The starting design is a nanobody modelled against the Spo0A C-terminal domain-containing protein of a Clostridiaceae bacterium.

Target: METRNREGLILIYACEFGLSLYKGTKYIRLILKHYMENGDFESAAGCKRAVSAAAKEAGIDTGNLKRGVLYSLRKNWAYGSAAAWKHYTGWEGAELPDKDAAIRLLCENYPAFEEKYTNGARIPSPWG

Starting nanobody: EVQLVESGGGLVQPGGSLRLSCAASGSMYDLNTMAWYRQAPGKGRELVAGISFSGTIDYADSVKGRFTISRDNAKNTLYLQMNSLRPEDTAVYYCAFLGYDPDTNEVLVYWGQGTLVTVSS

Predicted complex (target, then binder):
């Protein structure tokens, strides 16, 4: 039995940080969706707009949205996610980044993850 | 196609242990996450534990400290060691495989048939 999920790469990315199946996963998926749709990859402004848009879509305030994401991230820090944080984001702190930095780092590093695993070959070459 | 076969379920007394296995076969997706879910009668299917492509583990609060997820990539087998079992752990346990397909840019979710765990005196 299989189910197709076109938001799946964002889900796989979230799983690398221990976000696979909590409410925080739903929220980071909405944040990443809006981050990618806005086209502005400057970390602070683009991420703030994505958080606001995700909160509006989810029907909750931004504080509750962020709290849900951070709850999931904290739960999984001791279960190997620190290595994922270093590998995917370069974060080397002994603790989880603070809430705004954590969300910003996830947003900032998702485009490179997407390009690596969707095989950027789908983007036409200037010569071809 | 990924095929998943669970085993290891059974009847056990409270405080007992069981080890579940899920053998994965077929066409494998390099970028994947595997997980155990369970469904008790009258409830929705819920996450028990997941293990990501890079090895990050996620546990439901209700099983943390009692259950241990692991996988053997050489055998493509996912495990769940369940200790200190309680009646509320009674459920059908399902193996899930979330594989990224780069050709379609989609994640495909595969489920096993499930294995019953009953915790009862």
């Amino acid at each position: 039995m299989e189910t197709r999920n076109r938001e799946g790469l964002i889900l796989i990315y979230a799983c690398e940080f221990g976000l696979s199946l909590y409410k925080g996963t739903k929220y980071i998926r909405l944040i990443l969706k809006h981050y990618m749709e806005n086209g502005d990859f400057e970390s602070a402004a683009g991420c703030k707009r994505a958080v606001s848009a995700a909160a509006k879509e989810a029907g909750i305030d931004t504080g509750n949205l962020k709290r849900g994401v951070l709850y999931s991230l904290r739960k999984n820090w001791a279960y190997g996610s620190a290595a994922a944080w270093k590998h995917y984001t370069g974060w080397e702190g002994a603790e989880l980044p603070d809430k705004d930095a954590a969300i910003r780092l996830l947003c900032e590093n998702y485009p490179a993850f997407e390009e690596k695993y969707t095989n950027g070959a789908r983007i036409p070459s200037p010569w071809g | 196609e990924v095929q998943l076969v669970e085993s290891g379920g059974g009847l056990v007394q409270p405080g007992g242990s069981l080890r579940l296995s899920c053998a994965a076969s077929g066409s494998m997706y390099d970028l994947n996450t595997m997980a155990w879910y369970r469904q008790a009668p009258g409830k929705g299917r819920e996450l028990v534990a997941g293990i990501s492509f890079s090895g990050t583990i996620d546990y439901a609060d209700s099983v943390k400290g009692r259950f241990t997820i692991s996988r053997d990539n050489a055998k493509n087998t996912l495990y769940l060691q369940m200790n200190s079992l309680r009646p509320e752990d009674t459920a059908v346990y399902y193996c899930a495989f979330l594989g990224y397909d780069p050709d379609t840019n989609e994640v495909l979710v595969y489920w096993g048939q499930g294995t019953l765990v009953t915790v009862s005196s």

Numbering runs sequentially along each chain, with no antibody scheme. The nanobody's CDR2 loop gathers around target E16, hydrogen bonding through S52, F53, S54 and T56, and extends to target N76 and Y79. CDR1 rests on target I12, C15, F113 and Y117, while CDR3 runs along the target's N-terminal stretch and first helix. Every structure and outcome here is a computer prediction, and nothing is measured at the bench.

## Variant 1

Q: What do T56->V, L98->P and V107->G do together?

A: They give a far poorer predicted binder, with no reliable placement. T56 loses the hydroxyl that bonds to target E16's backbone, and the side chains lying against target L11, G8 and I12 are replaced. Any of these could be responsible.

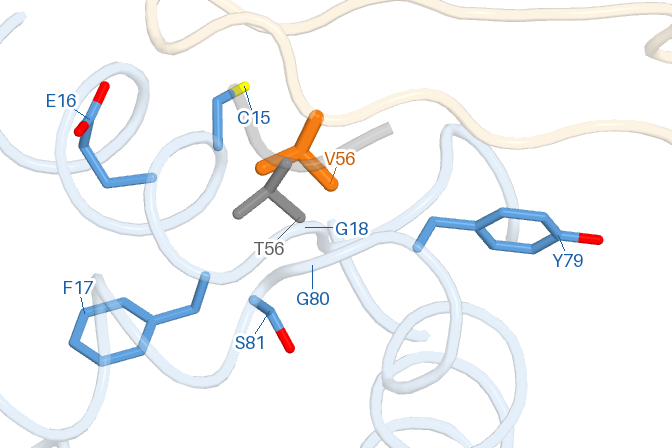
T56->V near target E16 and S81, with the old side chain gray, the new orange and target residues blue. These views use one predicted model apiece and draw its polar contacts as dashes; the text counts only contacts that most of the models share.

## Variant 2

Q: How about S52->A, F53->Y, T56->D and L98->F?

A: The variant ranks far worse, and its position is uncertain. Removing S52's hydrogen bond to target E16 while bringing a negative charge near that glutamate may be costly, though neither change is isolated.

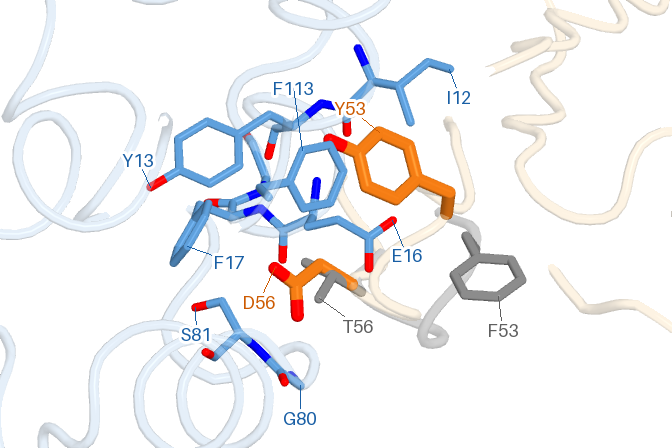
T56->D and F53->Y near target E16, overlaid on the earlier pose.

## Variant 3

Q: Does D58->N, in CDR2, matter?

A: The ranking hardly moves. Asparagine still touches target N76 but gives up aspartate's hydrogen bond to it. The starting design remains the current lead.

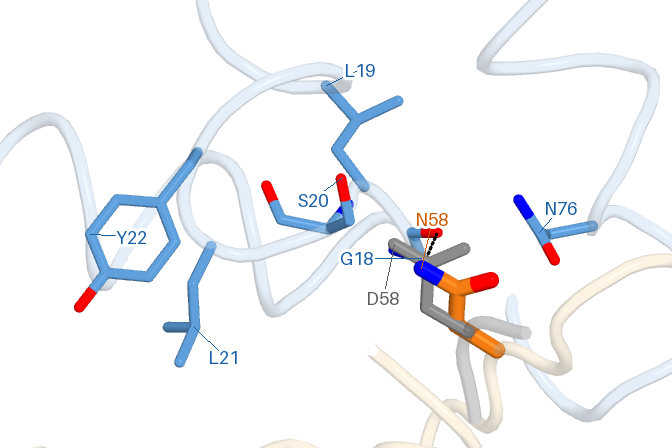
D58->N near target S20 and N76.

## Variant 4

Q: What follows from S52->N alone?

A: The modelled interface deteriorates sharply, leaving no dependable pose. Serine fits against target C15 and hydrogen bonds to E16, where a longer amide probably lacks room.

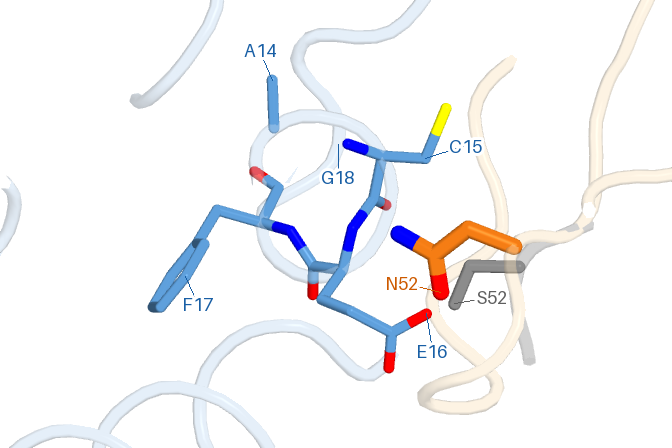
S52->N near target C15 and E16, overlaid on the earlier pose.

## Variant 5

Q: And T33->V, S52->T and Y100->F?

A: This is a better predicted binder and becomes the current lead. V33 offers target C15 a wholly nonpolar surface, while T52 keeps the hydrogen bond to target E16. F100 holds on to target L9, trading Y117 and T118 for G8. The three share the credit.

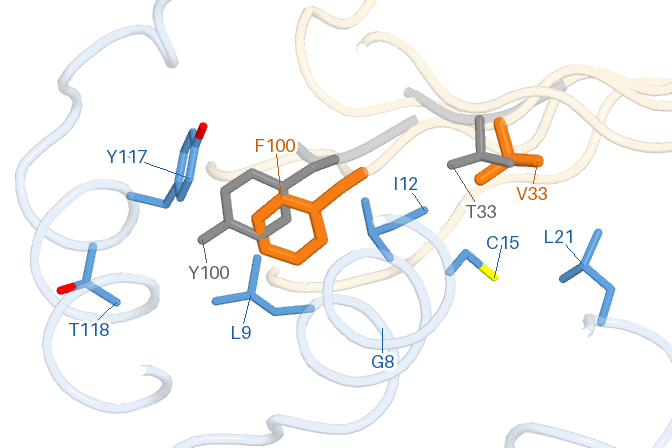
Y100->F and T33->V near target G8, L9 and C15.

## Variant 6

Q: What does D30->N do in CDR1?

A: It ranks worse. Aspartate only grazes target I123, whereas asparagine rests on it and bonds to its backbone. However, binder F53 leaves target I12 and D58 loses packing on target S20, which may outweigh the gain.

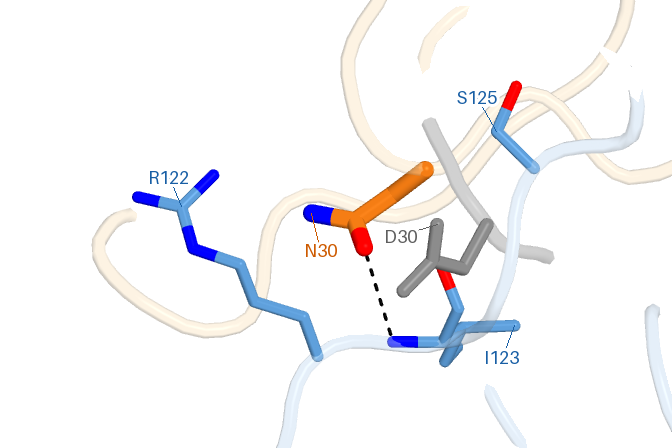
D30->N near target R122 and I123.

## Variant 7

Q: How do D58->F, L98->N and N105->R fare?

A: Predicted binding is far poorer. The pose shifts, with F58 lying on target E16, F17 and G18 instead of bonding to S20, L21 and N76. N98 finds no stable partner, and T56 loses its hold on target E16. R105's new salt bridge to target E7 does not compensate.

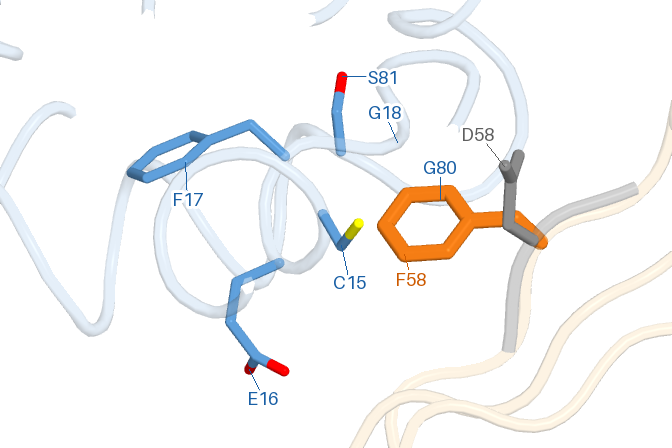
D58->F near target E16, F17 and G18, with the old binder overlaid on the new pose.

## Variant 8

Q: What about L31->V, V33->I and N105->L?

A: The variant ranks much worse and cannot be placed with confidence. Shortening L31 may withdraw it from target F113, Y117 and I123, and enlarging V33 may crowd target C15. The individual effects are unresolved.

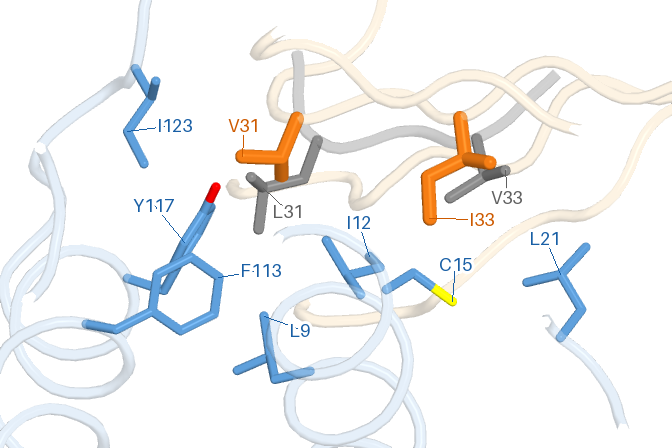
L31->V and V33->I near target C15, F113 and Y117.

## Variant 9

Q: What does D58->N do on the current lead?

A: The modelled interface improves, and the substitution is carried forward. Aspartate's hydrogen bonds give way to packing on target G18 and S20, while binder V33, L47 and L98 gain target L21, S20 and Y22 respectively. Since this substitution was neutral earlier, its value seems to depend on its surroundings.

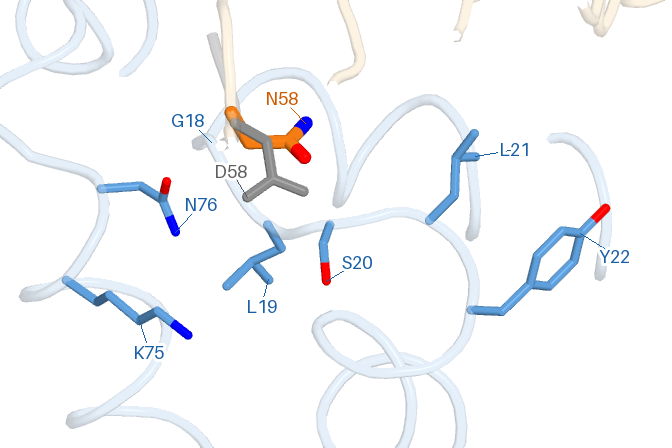
D58->N near target G18, S20 and N76.

## Variant 10

Q: Does M28->I, in CDR1, make a difference?

A: It ranks about level and is set aside. Methionine only brushes target W127, and isoleucine has no lasting contact, suggesting a peripheral position.

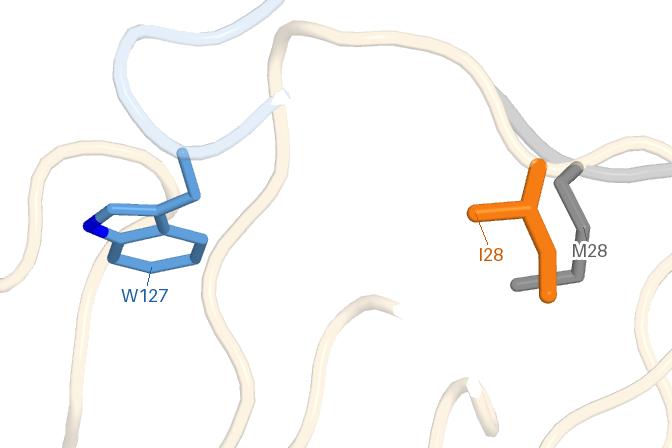
M28->I near target W127.

## Variant 11

Q: And M34->L, in the same loop?

A: It makes a far poorer predicted binder. Only a faint touch on target W127 disappears at this position, and the contacts explain little. Residue 34 usually points into a nanobody's core, so leucine may disturb the loop's support.

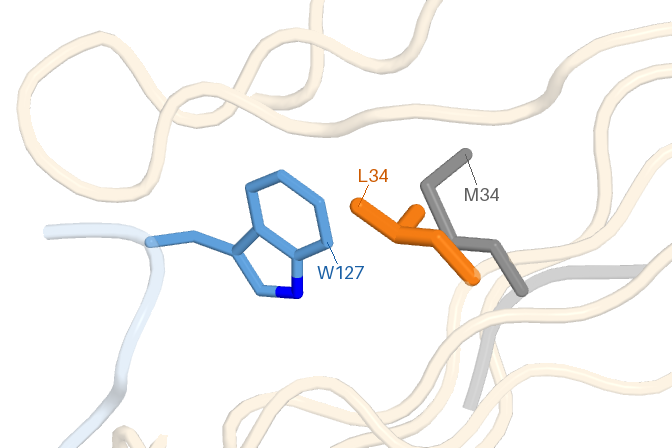
M34->L near target W127.

## Variant 12

Q: What comes of F53->R, I57->M, N58->D and N105->L?

A: The modelled interface deteriorates badly, and the pose moves. R53 loses phenylalanine's packing on target I12 and E16 without forming a salt bridge, and D58 undoes an earlier gain. M57 and L105 do pick up target Y79 and T118 respectively.

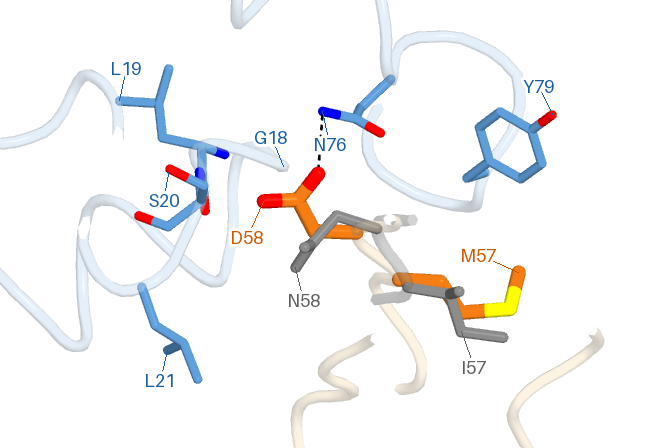
N58->D and I57->M near target S20 and Y79.

## Variant 13

Q: How does T56->N fare alone?

A: It ranks far worse. Threonine bonds to target E16's backbone and nestles against E16 and S81, while asparagine scarcely meets the target. Polarity alone appears insufficient, and threonine's compact shape probably matters too.

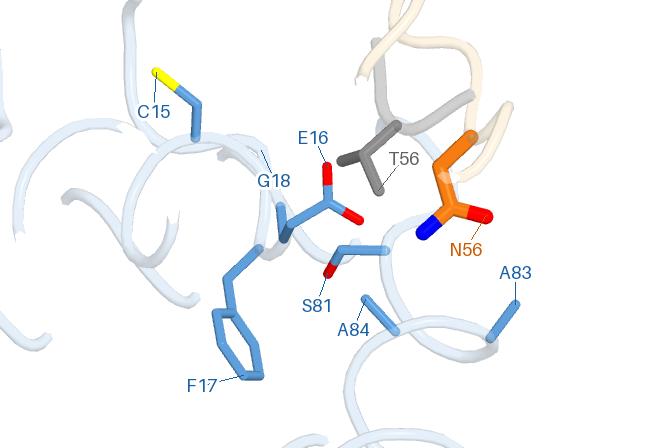
T56->N near target E16 and S81.

## Variant 14

Q: What about M28->I, I57->M, D103->S and N105->L?

A: The result is a better predicted binder and the new current lead. M57 lies against target Y79, their backbones hydrogen bonded, and L105 settles on target T118. Both replace glancing contacts, while I28 and S103 have no steady partners. No substitution is isolated, but the result points to R53 or D58 as the likelier trouble in variant 12.

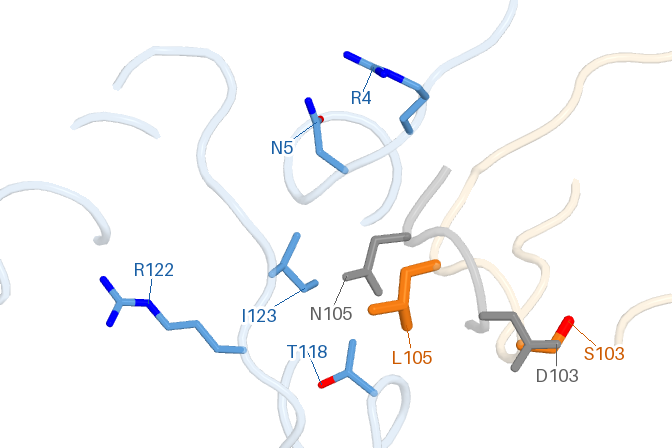
N105->L and D103->S near target N5 and T118.

## Variant 15

Q: How do F53->W, M57->E and L105->Y compare?

A: They rank worse. W53 adds a hydrogen bond to target E16, and Y105 reaches target N5. But E57 keeps only the backbone bond to target Y79, and binder V33 and L98 lose target I12. Reduced nonpolar packing is a plausible cause.

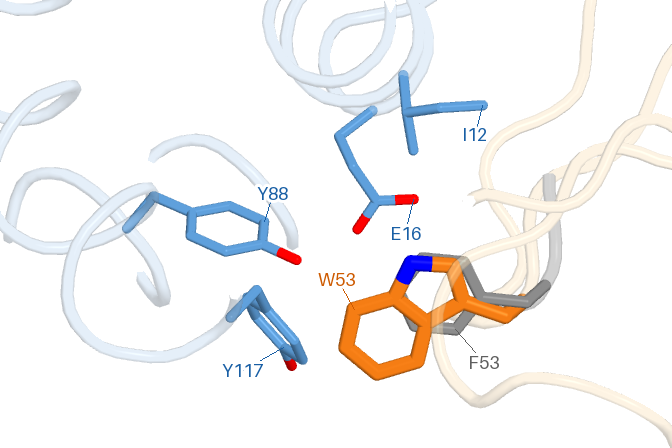
F53->W near target I12 and E16.

## Variant 16

Q: What does L105->D do in CDR3?

A: The modelled interface deteriorates. Leucine's packing on target T118 is exchanged for a backbone hydrogen bond with target N5, and F53 loses its packing on target E16. Position 105 seems to suit a nonpolar side chain better than an acidic one.

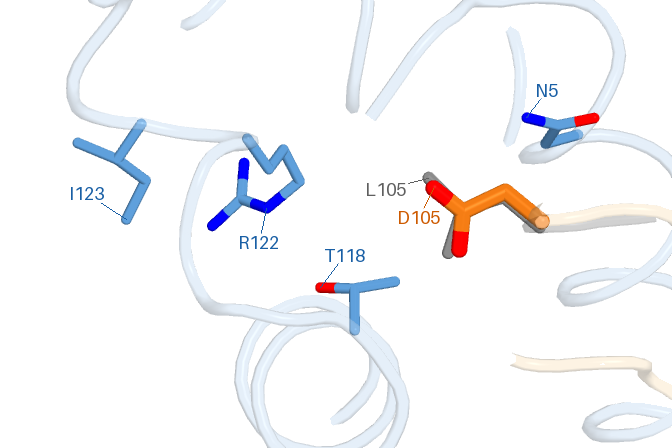
L105->D near target N5 and T118.

## Variant 17

Q: Does L98->I, in the same loop, matter?

A: Predicted binding is essentially unchanged, and the current lead stays. The side chain swaps target I12 for L21, apparently an even trade between nonpolar neighbours.

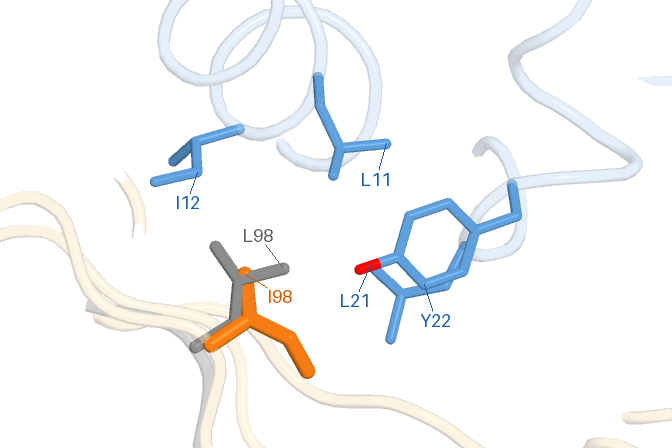
L98->I near target I12 and L21.

## Variant 18

Q: And L108->T, further along CDR3?

A: It ranks about the same and is not kept. Neither side chain holds a steady contact with the target, which probably explains the tolerance.

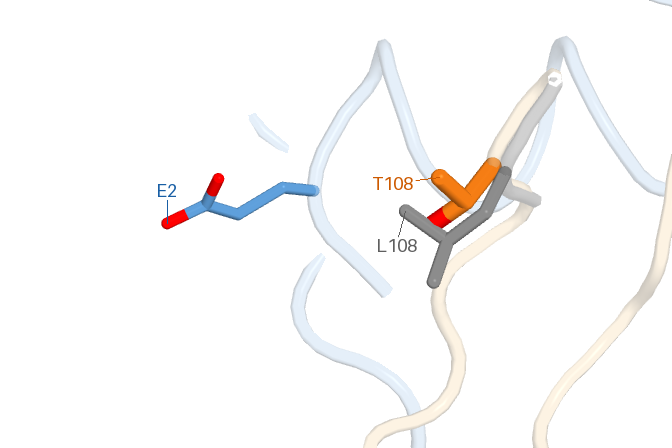
L108->T near target E2.

## The resulting design

Variant 14 is the best overall, ranking far better than the start with a confidently predicted interface. It carries M28->I, T33->V, S52->T, I57->M, D58->N, Y100->F, D103->S and N105->L.

Final nanobody: EVQLVESGGGLVQPGGSLRLSCAASGSIYDLNVMAWYRQAPGKGRELVAGITFSGTMNYADSVKGRFTISRDNAKNTLYLQMNSLRPEDTAVYYCAFLGFDPSTLEVLVYWGQGTLVTVSS

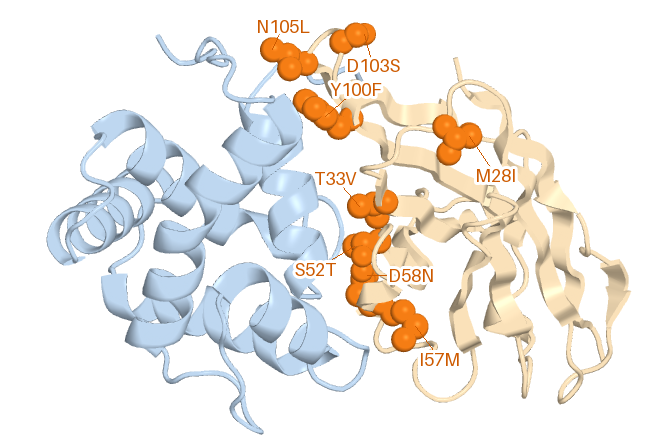
The final complex, with the target pale blue, the binder pale orange and side chains differing from the start as orange spheres.

The predictions favor small hydroxyl side chains at binder positions 52, 54 and 56 around target E16, with F53 packed alongside. They also favor nonpolar cover for target G8, L9, I12, C15, L21, F113 and Y117, supplied by binder L31, V33, L98, F100 and V107. Neutral N58 suits target S20 and N76, M57 and Y59 meet target Y79, and L105 rests on target T118.

They disfavor asparagine at binder positions 30, 52 and 56, aspartate at 105 and leucine at 34. Arginine at 53 and phenylalanine at 58 are suspect, though seen only in combinations. Extra hydrogen bonds or salt bridges at the rim bring no predicted benefit when central contacts are lost.